Biochemist: The target is the flagellar transcriptional regulator FlhC from Burkholderiaceae.

Target sequence: MLTVGSQPTLNERIARVLIQSGTRRPVVKSMSRVPDPKIDQMYTQEIGRNSTSGQLPSSLEWFTKTHRIQMHAAFLLLAYRRIHKSLRSGTFEGMMPDSIPRIAFTRTLTWYHEICGGQDNAIISSQRLYTLIRTFADAQSINQRGNEAAEIKLHHCATCKLPLIVPRHYTEYHCAEHKPKGRRSTKG

Starting minibinder: MTKEEKKEKLLRVFEDLRDESGGRESAELSRRERELLSEFFKASGWSDEEKEEFKAELARRRRRRR

Folding the sequences together gives this model.
């Protein structure tokens, strides 16, 4: 009656996907809840070597470096929120509430890699996506919209309404296409 | 993920891009939206017909929003 090689747990499935997506151990641990020794084992099995070491990227300013990054970041945040909302209202009745953010993160990441044509083409790495989502999840706990976070916010171009991740101190943002002449200010 | 699943998920996110803007919506794609779609279309391997069908479907969905 002893079962060997039984089906992987939800946590193990999440860990495998994140490892295959090039996700570093601290994020894999956070999102999968798999212990470090098991993550190391899975990483060696999946990649053939240990996880890349080094500090996770933490700069929030990075998300505002170029309009391409601003658009991808806003796009990913909205995609995550849609998937998260769908999981909360859908077939996941009775699922542990703490699993929903982890599943939503994983699904957002894999979908992003697919629409980019592979993870090597994604300008926002899984580590940066983790930072982005955690930052705005904290903002949601403070206000209902969750559009403003520490140094950055989700904002809409005043003209075309396109959402962008922008520096928080901007009171009104126009994307590069709709910036009024002589209006761009670097001060308050 | 199948091509149709990818298409559906992308449609839903683009459909929602402007939900946070307070409800004023045009069915037409902005220049920046077209640029973002172009990046994803380039990676997709979709034919020109499939790309135009995507844009038409997105416009149709936006017209149905309240």
């Amino acid at each position: 009656m002893l079962t060997v090689g039984s089906q992987p747990t939800l946590n193990e499935r999440i860990a495998r996907v994140l490892i295959q997506s090039g996700t570093r151990r601290p994020v894999v641990k956070s999102m999968s809840r798999v212990p470090d020794p098991k993550i190391d084992q899975m990483y060696t099995q999946e990649i053939g070597r240990n996880s890349t070491s080094g500090q996770l990227p933490s700069s929030l300013e990075w998300f505002t470096k170029t309009h391409r990054i601003q658009m991808h970041a806003a796009f990913l945040l909205l995609a995550y929120r849609r998937i998260h909302k769908s999981l909360r209202s859908g077939t996941f009745e009775g699922m542990m509430p703490d699993s929903i953010p982890r599943i939503a993160f994983t699904r957002t990441l894999t979908w992003y890699h697919e629409i980019c044509g592979g993870q090597d083409n994604a300008i926002i790495s899984s580590q940066r996506l983790y930072t982005l989502i955690r930052t705005f999840a904290d903002a949601q706990s403070i206000n209902q919209r969750g559009n403003e976070a520490a140094e950055i916010k989700l904002h809409h171009c005043a003209t075309c309404k396109l959402p962008l991740i922008v520096p928080r101190h901007y009171t009104e943002y126009h994307c590069a296409e709709h910036k009024p002449k002589g209006r761009r200010s670097t001060k308050g | 993920m199948t091509k149709e699943e990818k298409k559906e998920k992308l449609l839903r996110v683009f459909e929602d891009l402007r939900d946070e803007s307070g409800g004023r919506e045009s069915a037409e794609l902005s220049r920046r939206e077209r640029e973002l779609l172009s990046e994803f279309f380039k990676a997709s391997g979709w034919s020109d017909e499939e790309k135009e069908e995507f844009k038409a479907e997105l416009a149709r969905r936006r017209r149905r929003r309240r």

Structural biologist: All the structures here are modeled, and every effect on binding is a prediction drawn from them, not a measurement.

Biochemist: Is the F14→L/D16→W variant predicted to bind more strongly or weakly than the starting design?

Structural biologist: Far more weakly. In the binder's first helix, F14 rests against target F75 and D16 forms a salt bridge with target R82. The variant has no reliable placement. Losing the ring or the charge could matter, but the mutations aren't separated.

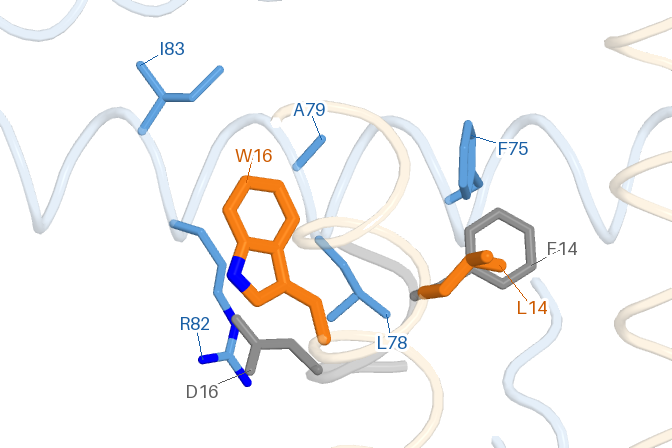
F14→L/D16→W near target F75 and R82, with old side chains gray, new ones orange and target residues blue. Only one of the repeated predictions is pictured each time, with dashes for its possible hydrogen bonds; some don't hold up in repeat predictions, and the text doesn't count them.

Biochemist: What does L17→A do to the modeled strength of the complex?

Structural biologist: Weakens it. Binder L17, also in helix 1, touches target F75 and P163. With alanine the binding position becomes uncertain, probably because a methyl group can't fill that hydrophobic space.

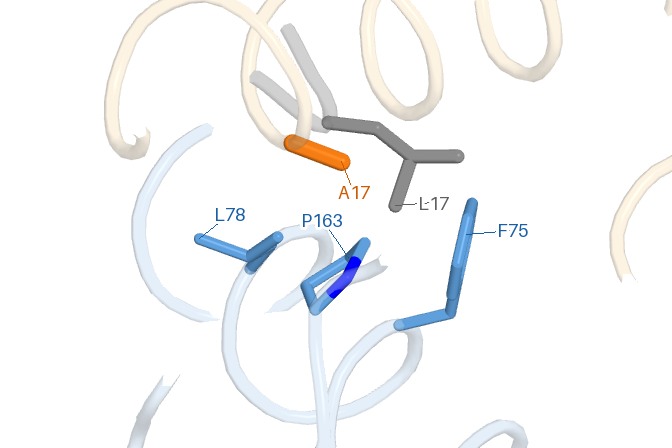
L17→A beside target F75, L78 and P163.

Biochemist: How would you classify predicted binding for E20→P/E33→Q?

Structural biologist: Decreased. Binder E20 has no consistent target contact, while E33, in helix 2, meets target L162. The variant finds no dependable fit. Proline may disrupt helix 1, though glutamine could contribute too.

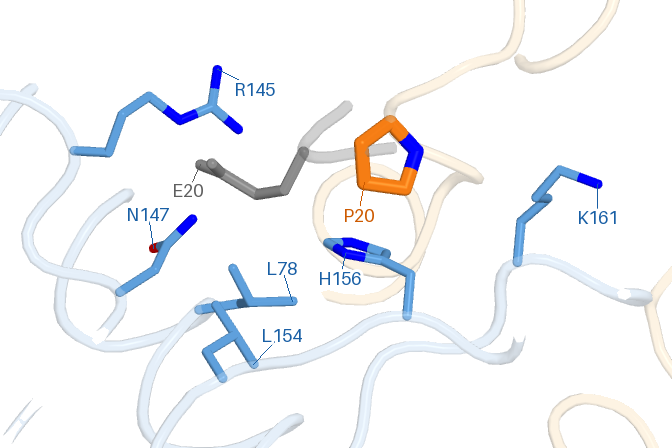
E20→P laid onto the earlier pose, near target R145, L154 and H156.

Biochemist: Should S21→T/L36→S be a stronger or weaker binder?

Structural biologist: Much weaker, again without a trustworthy arrangement. Binder S21 originally touches target K161, and L36, in helix 2, lies against target H72 and F75. A small polar serine would cover those rings poorly, but threonine's share is unknown.

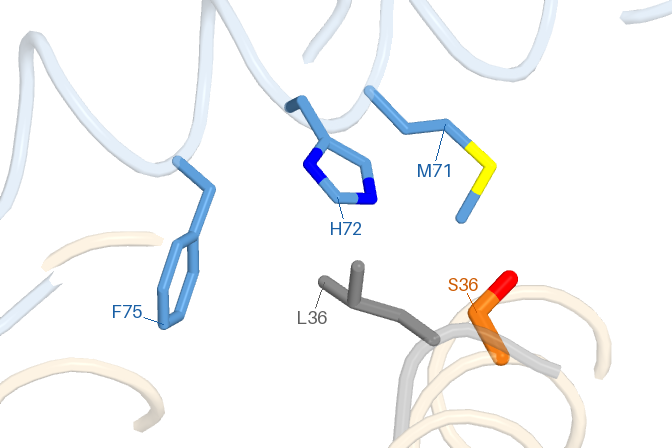
L36→S laid onto the earlier pose, beside target M71, H72 and F75.

Biochemist: What is R12→Q/L17→Y expected to do to the complex?

Structural biologist: Strengthen it greatly. Binder Q12 keeps arginine's contact with target R82 without the like charge. Y17 retains target F75 and P163, adds M71, A74, L78 and L162, and hydrogen-bonds to the P163 backbone. Binder E20 also gains target L154 and P163. Less repulsion and fuller packing could both help. This becomes the working design.

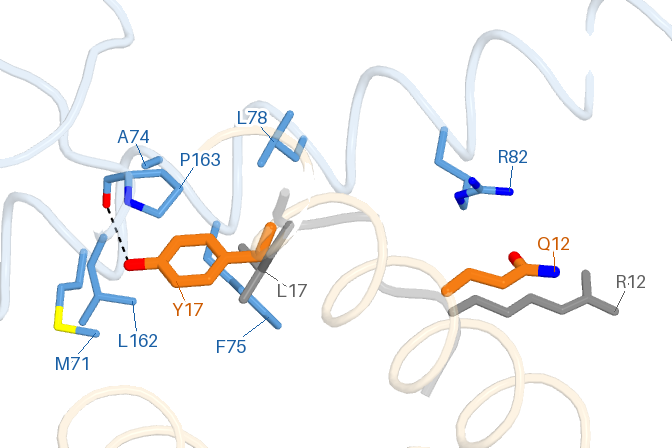
R12→Q/L17→Y with target M71, F75, L78, R82 and P163.

Biochemist: Does F14→W/F40→M increase or decrease predicted binding?

Structural biologist: Decreases it sharply. Binder W14 still meets target F75. In helix 2, F40 touches target H72, F75 and I115, whereas methionine misses H72. Binder Y17 also loses target M71, and L36 loses F75. The pair seems to loosen the hydrophobic cluster, so both phenylalanines stay.

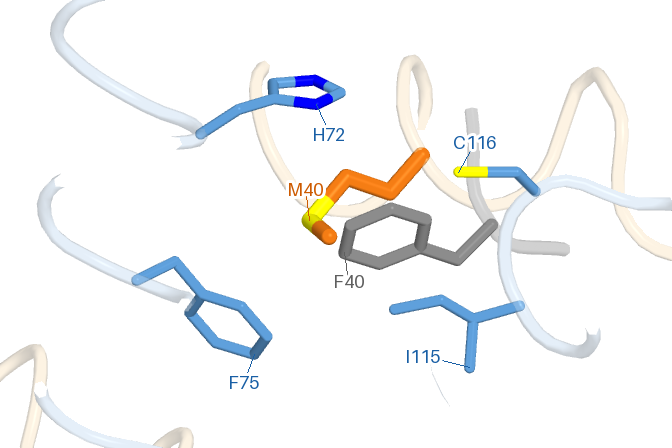
F40→M among target H72, F75, I115 and C116.

Biochemist: Is D16→E stronger or weaker than the working design in the predictions?

Structural biologist: Weaker. Glutamate preserves the salt bridge and adds packing with target R82, but binder E20 loses target L154 and P163. Perhaps the longer side chain nudges the helix out of place.

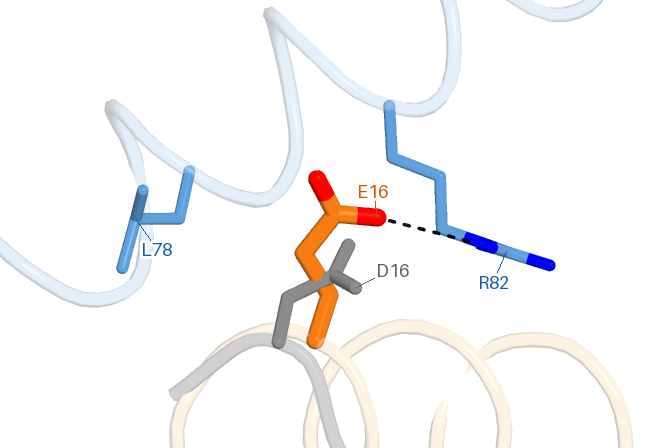
D16→E beside target L78 and R82.

Biochemist: What does S21→E do to the computed strength?

Structural biologist: Lowers it. Serine touches target K161, but glutamate finds no lasting partner despite that lysine's charge. Binder E20 loses target P163, and new packing from binder R31 and R32 to target E177 and A176 apparently doesn't compensate.

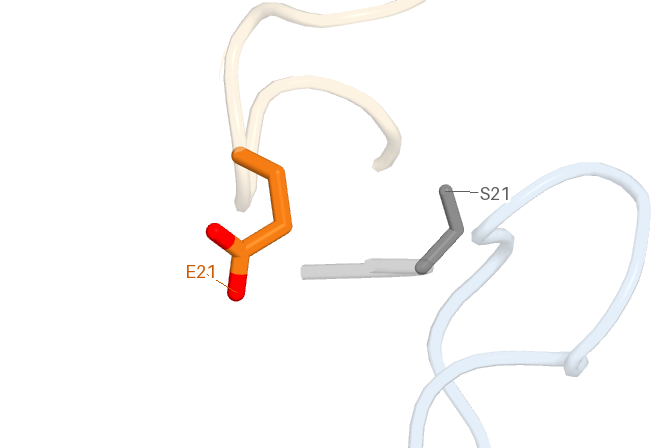
S21→E with the old binder laid onto the new pose and no target residue close enough to draw.

Biochemist: Is predicted binding increased, decreased or unchanged with E39→M?

Structural biologist: Essentially unchanged. Binder E39, in helix 2, makes a salt bridge with target R68 and a hydrogen bond with H72. Methionine only leans on H72, and binder E33 loses target L162. The contacts don't explain why this costs so little. The working design keeps glutamate.

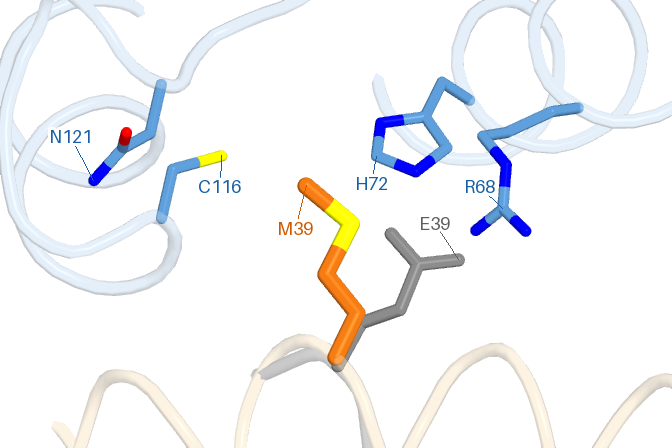
E39→M near target R68 and H72.

Biochemist: Is K9→L predicted to be stronger or weaker?

Structural biologist: Stronger. At this helix 1 position, lysine and leucine both touch target R82, I83 and W111. Leucine probably suits the hydrophobic surface better, and it removes a positive charge beside the arginine. It joins the working design.

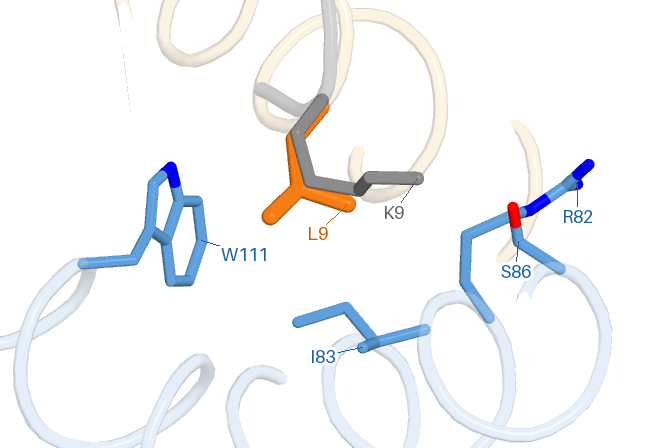
K9→L beside target R82, I83 and W111.

Biochemist: With L9 in place, what does E39→M do to the modeled complex?

Structural biologist: Weakens it greatly. Methionine touches target H67 and R68, giving up the R68 salt bridge and H72 hydrogen bond, while binder E20 loses target P163. Those polar bonds were dispensable earlier, so the cost seems to depend on the surrounding design, for reasons the contacts leave unclear.

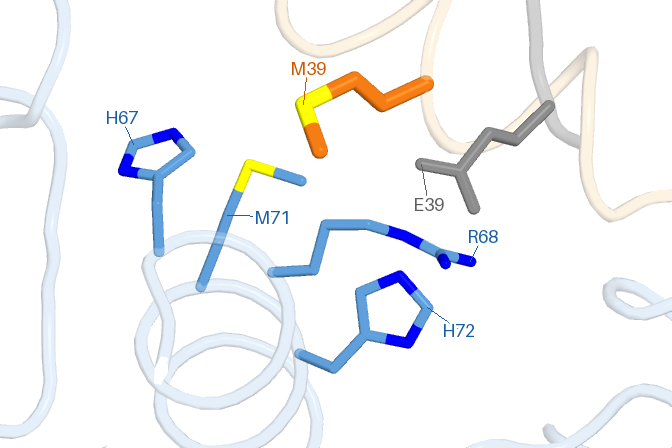
E39→M with target H67, R68, M71 and H72.

Biochemist: How do you classify the expected effect of S21→A/E39→M?

Structural biologist: A large decrease. Binder S21 only grazes target K161 and P163, and alanine settles against K161. M39 touches target H72 without glutamate's polar bonds, and binder E20 again loses P163. E39→M alone already fares this way, so alanine offers no evident rescue.

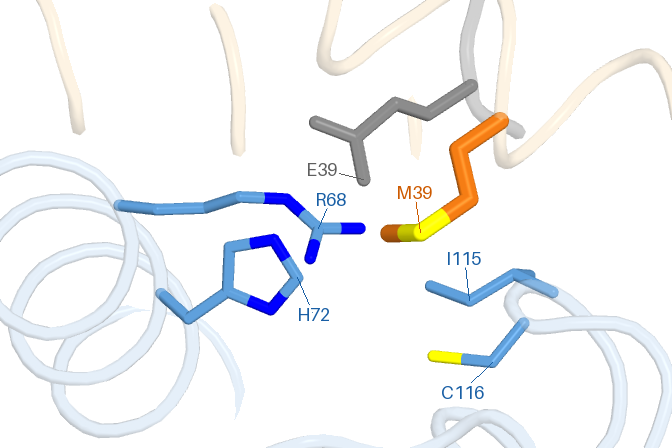
E39→M near target R68, H72 and I115.

Biochemist: Should E20→V/R31→N bind more strongly or weakly?

Structural biologist: Neither, it's predicted about on par. Binder V20 keeps target L154 and P163, trading L78 and a salt bridge with R145 for H155 and a backbone hydrogen bond to H156. In helix 2, N31 drops arginine's salt bridge with target E177. Binder R32 gains a hydrogen bond to target H67, but L9 loses R82, and Y17 loses L162 and its hydrogen bond to P163. These may cancel out. Neither mutation is kept.

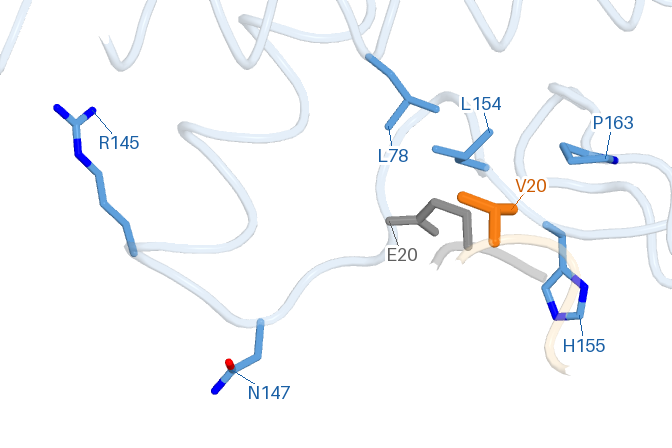
E20→V with target R145, L154, H155 and P163.

Biochemist: What does F40→S do to the predicted strength?

Structural biologist: Reduces it. The binder's ring spans target H72, F75 and I115, while serine just brushes I115, probably leaving a hydrophobic patch uncovered.

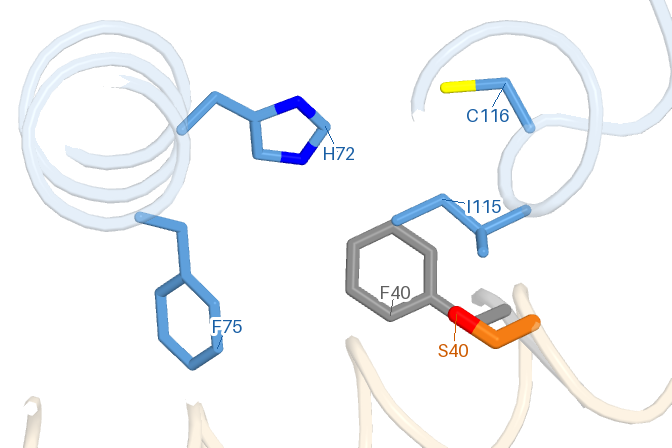
F40→S facing target H72, F75 and I115.

Biochemist: Does computed binding rise, fall or hold with K6→I/E20→Q?

Structural biologist: It rises. In helix 1, I6 gives up lysine's salt bridge with target E114 but still touches E114 and W111, keeping its backbone hydrogen bond to W111. Binder Q20 retains target L154 and P163, exchanging L78 and the R145 salt bridge for a backbone hydrogen bond to H156.

Binder S26 and E28 now reach target C160, although E28 nears the like-charged E177. Binder R31 loses its bridge to E177, and E39 its packing with target R68. Neutral side chains may sit more comfortably at both mutated sites, but neither earns separate credit. Both enter the working design.

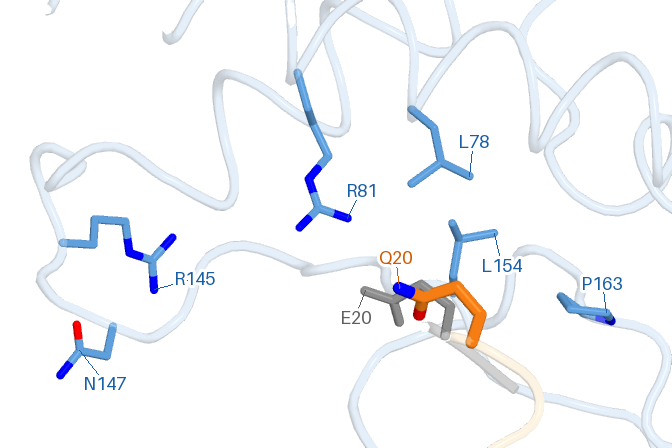
E20→Q near target R145, L154 and P163.

Biochemist: Is I6→L/D16→Q expected to be stronger or weaker?

Structural biologist: Far weaker, with no convincing bound position. Binder I6 had rested on target W111 and E114, while D16 touched target L78 and paired with R82. Glutamine can't form that salt bridge, though leucine's different branching may also matter.

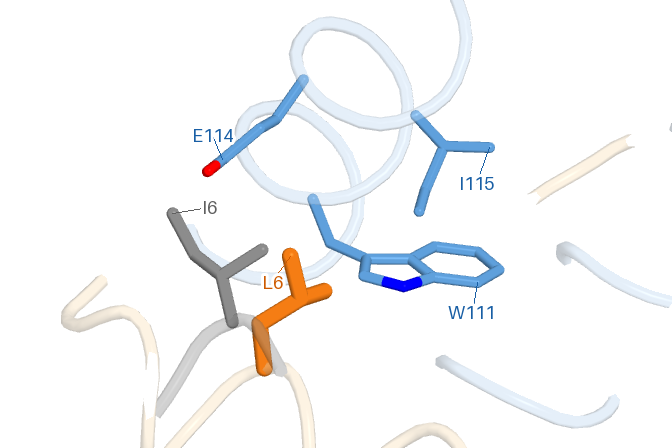
I6→L beside target W111, E114 and I115.

Biochemist: What does L9→M/Y17→M do to the modeled complex?

Structural biologist: Weakens it. Binder M9 keeps leucine's neighbors, target A79, R82, I83 and W111. M17 loses target M71, A74 and the hydrogen bond to P163, gaining a backbone hydrogen bond to H156. Binder D16 loses target L78 and S26 its bond to C160, although E39 regains packing with R68 and E28 leaves E177. Losing tyrosine's broad ring is a plausible cause, but it isn't isolated.

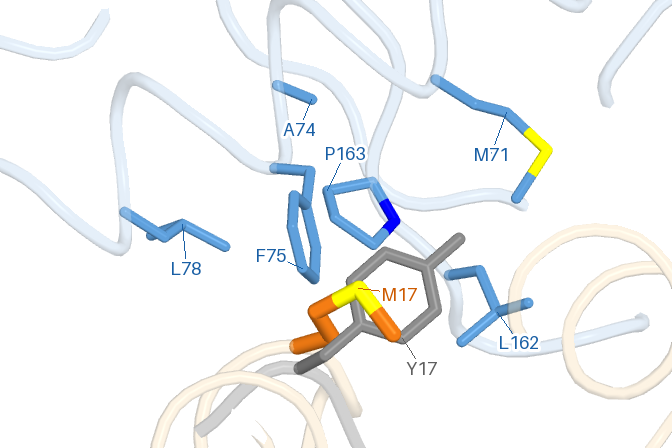
Y17→M among target M71, A74, F75 and P163.

Biochemist: Which design comes out best overall?

Structural biologist: The one carrying K6→I/K9→L/R12→Q/L17→Y/E20→Q. It has a confidently modeled interface and is predicted to bind far better than the start.

Final sequence: MTKEEIKELLLQVFEDYRDQSGGRESAELSRRERELLSEFFKASGWSDEEKEEFKAELARRRRRRR

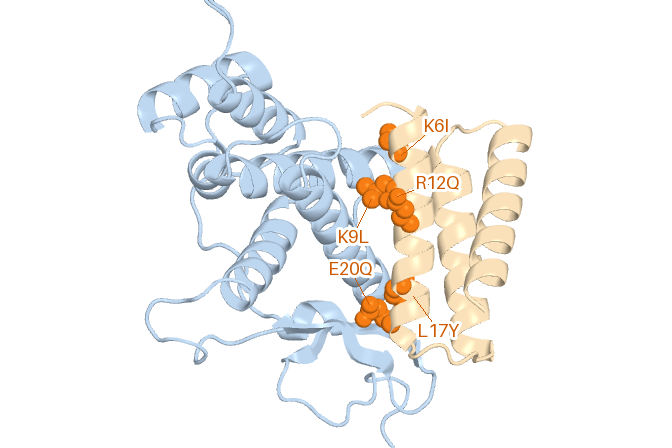
The final complex, with the target pale blue, the binder pale orange and side chains differing from the start as orange spheres.

Biochemist: So what does this target want from a binder?

Structural biologist: The predictions favor hydrophobic coverage of target F75 and W111. Binder L10 and V13 touch both, I6 and L9 cover W111, and F14, L36 and F40 gather around F75. Position 17 does best with tyrosine, whose ring fills the space beside target L78 and P163 while offering a hydrogen bond.

Around that core, they favor a short acidic side chain at binder 16 for target R82, uncharged neighbors at 9 and 12, and glutamate at 39 for target R68 and H72. Glutamine at 20 and serine at 21 suit the edge near target L154 and K161. The support for positions 6, 12, 14, 20 and 36 comes from paired mutations, so it is less certain.

They argue against small side chains at binder 17 or 40, glutamate at 16 or 21, positive charge beside target R82, and methionine at 39 once L9 is present.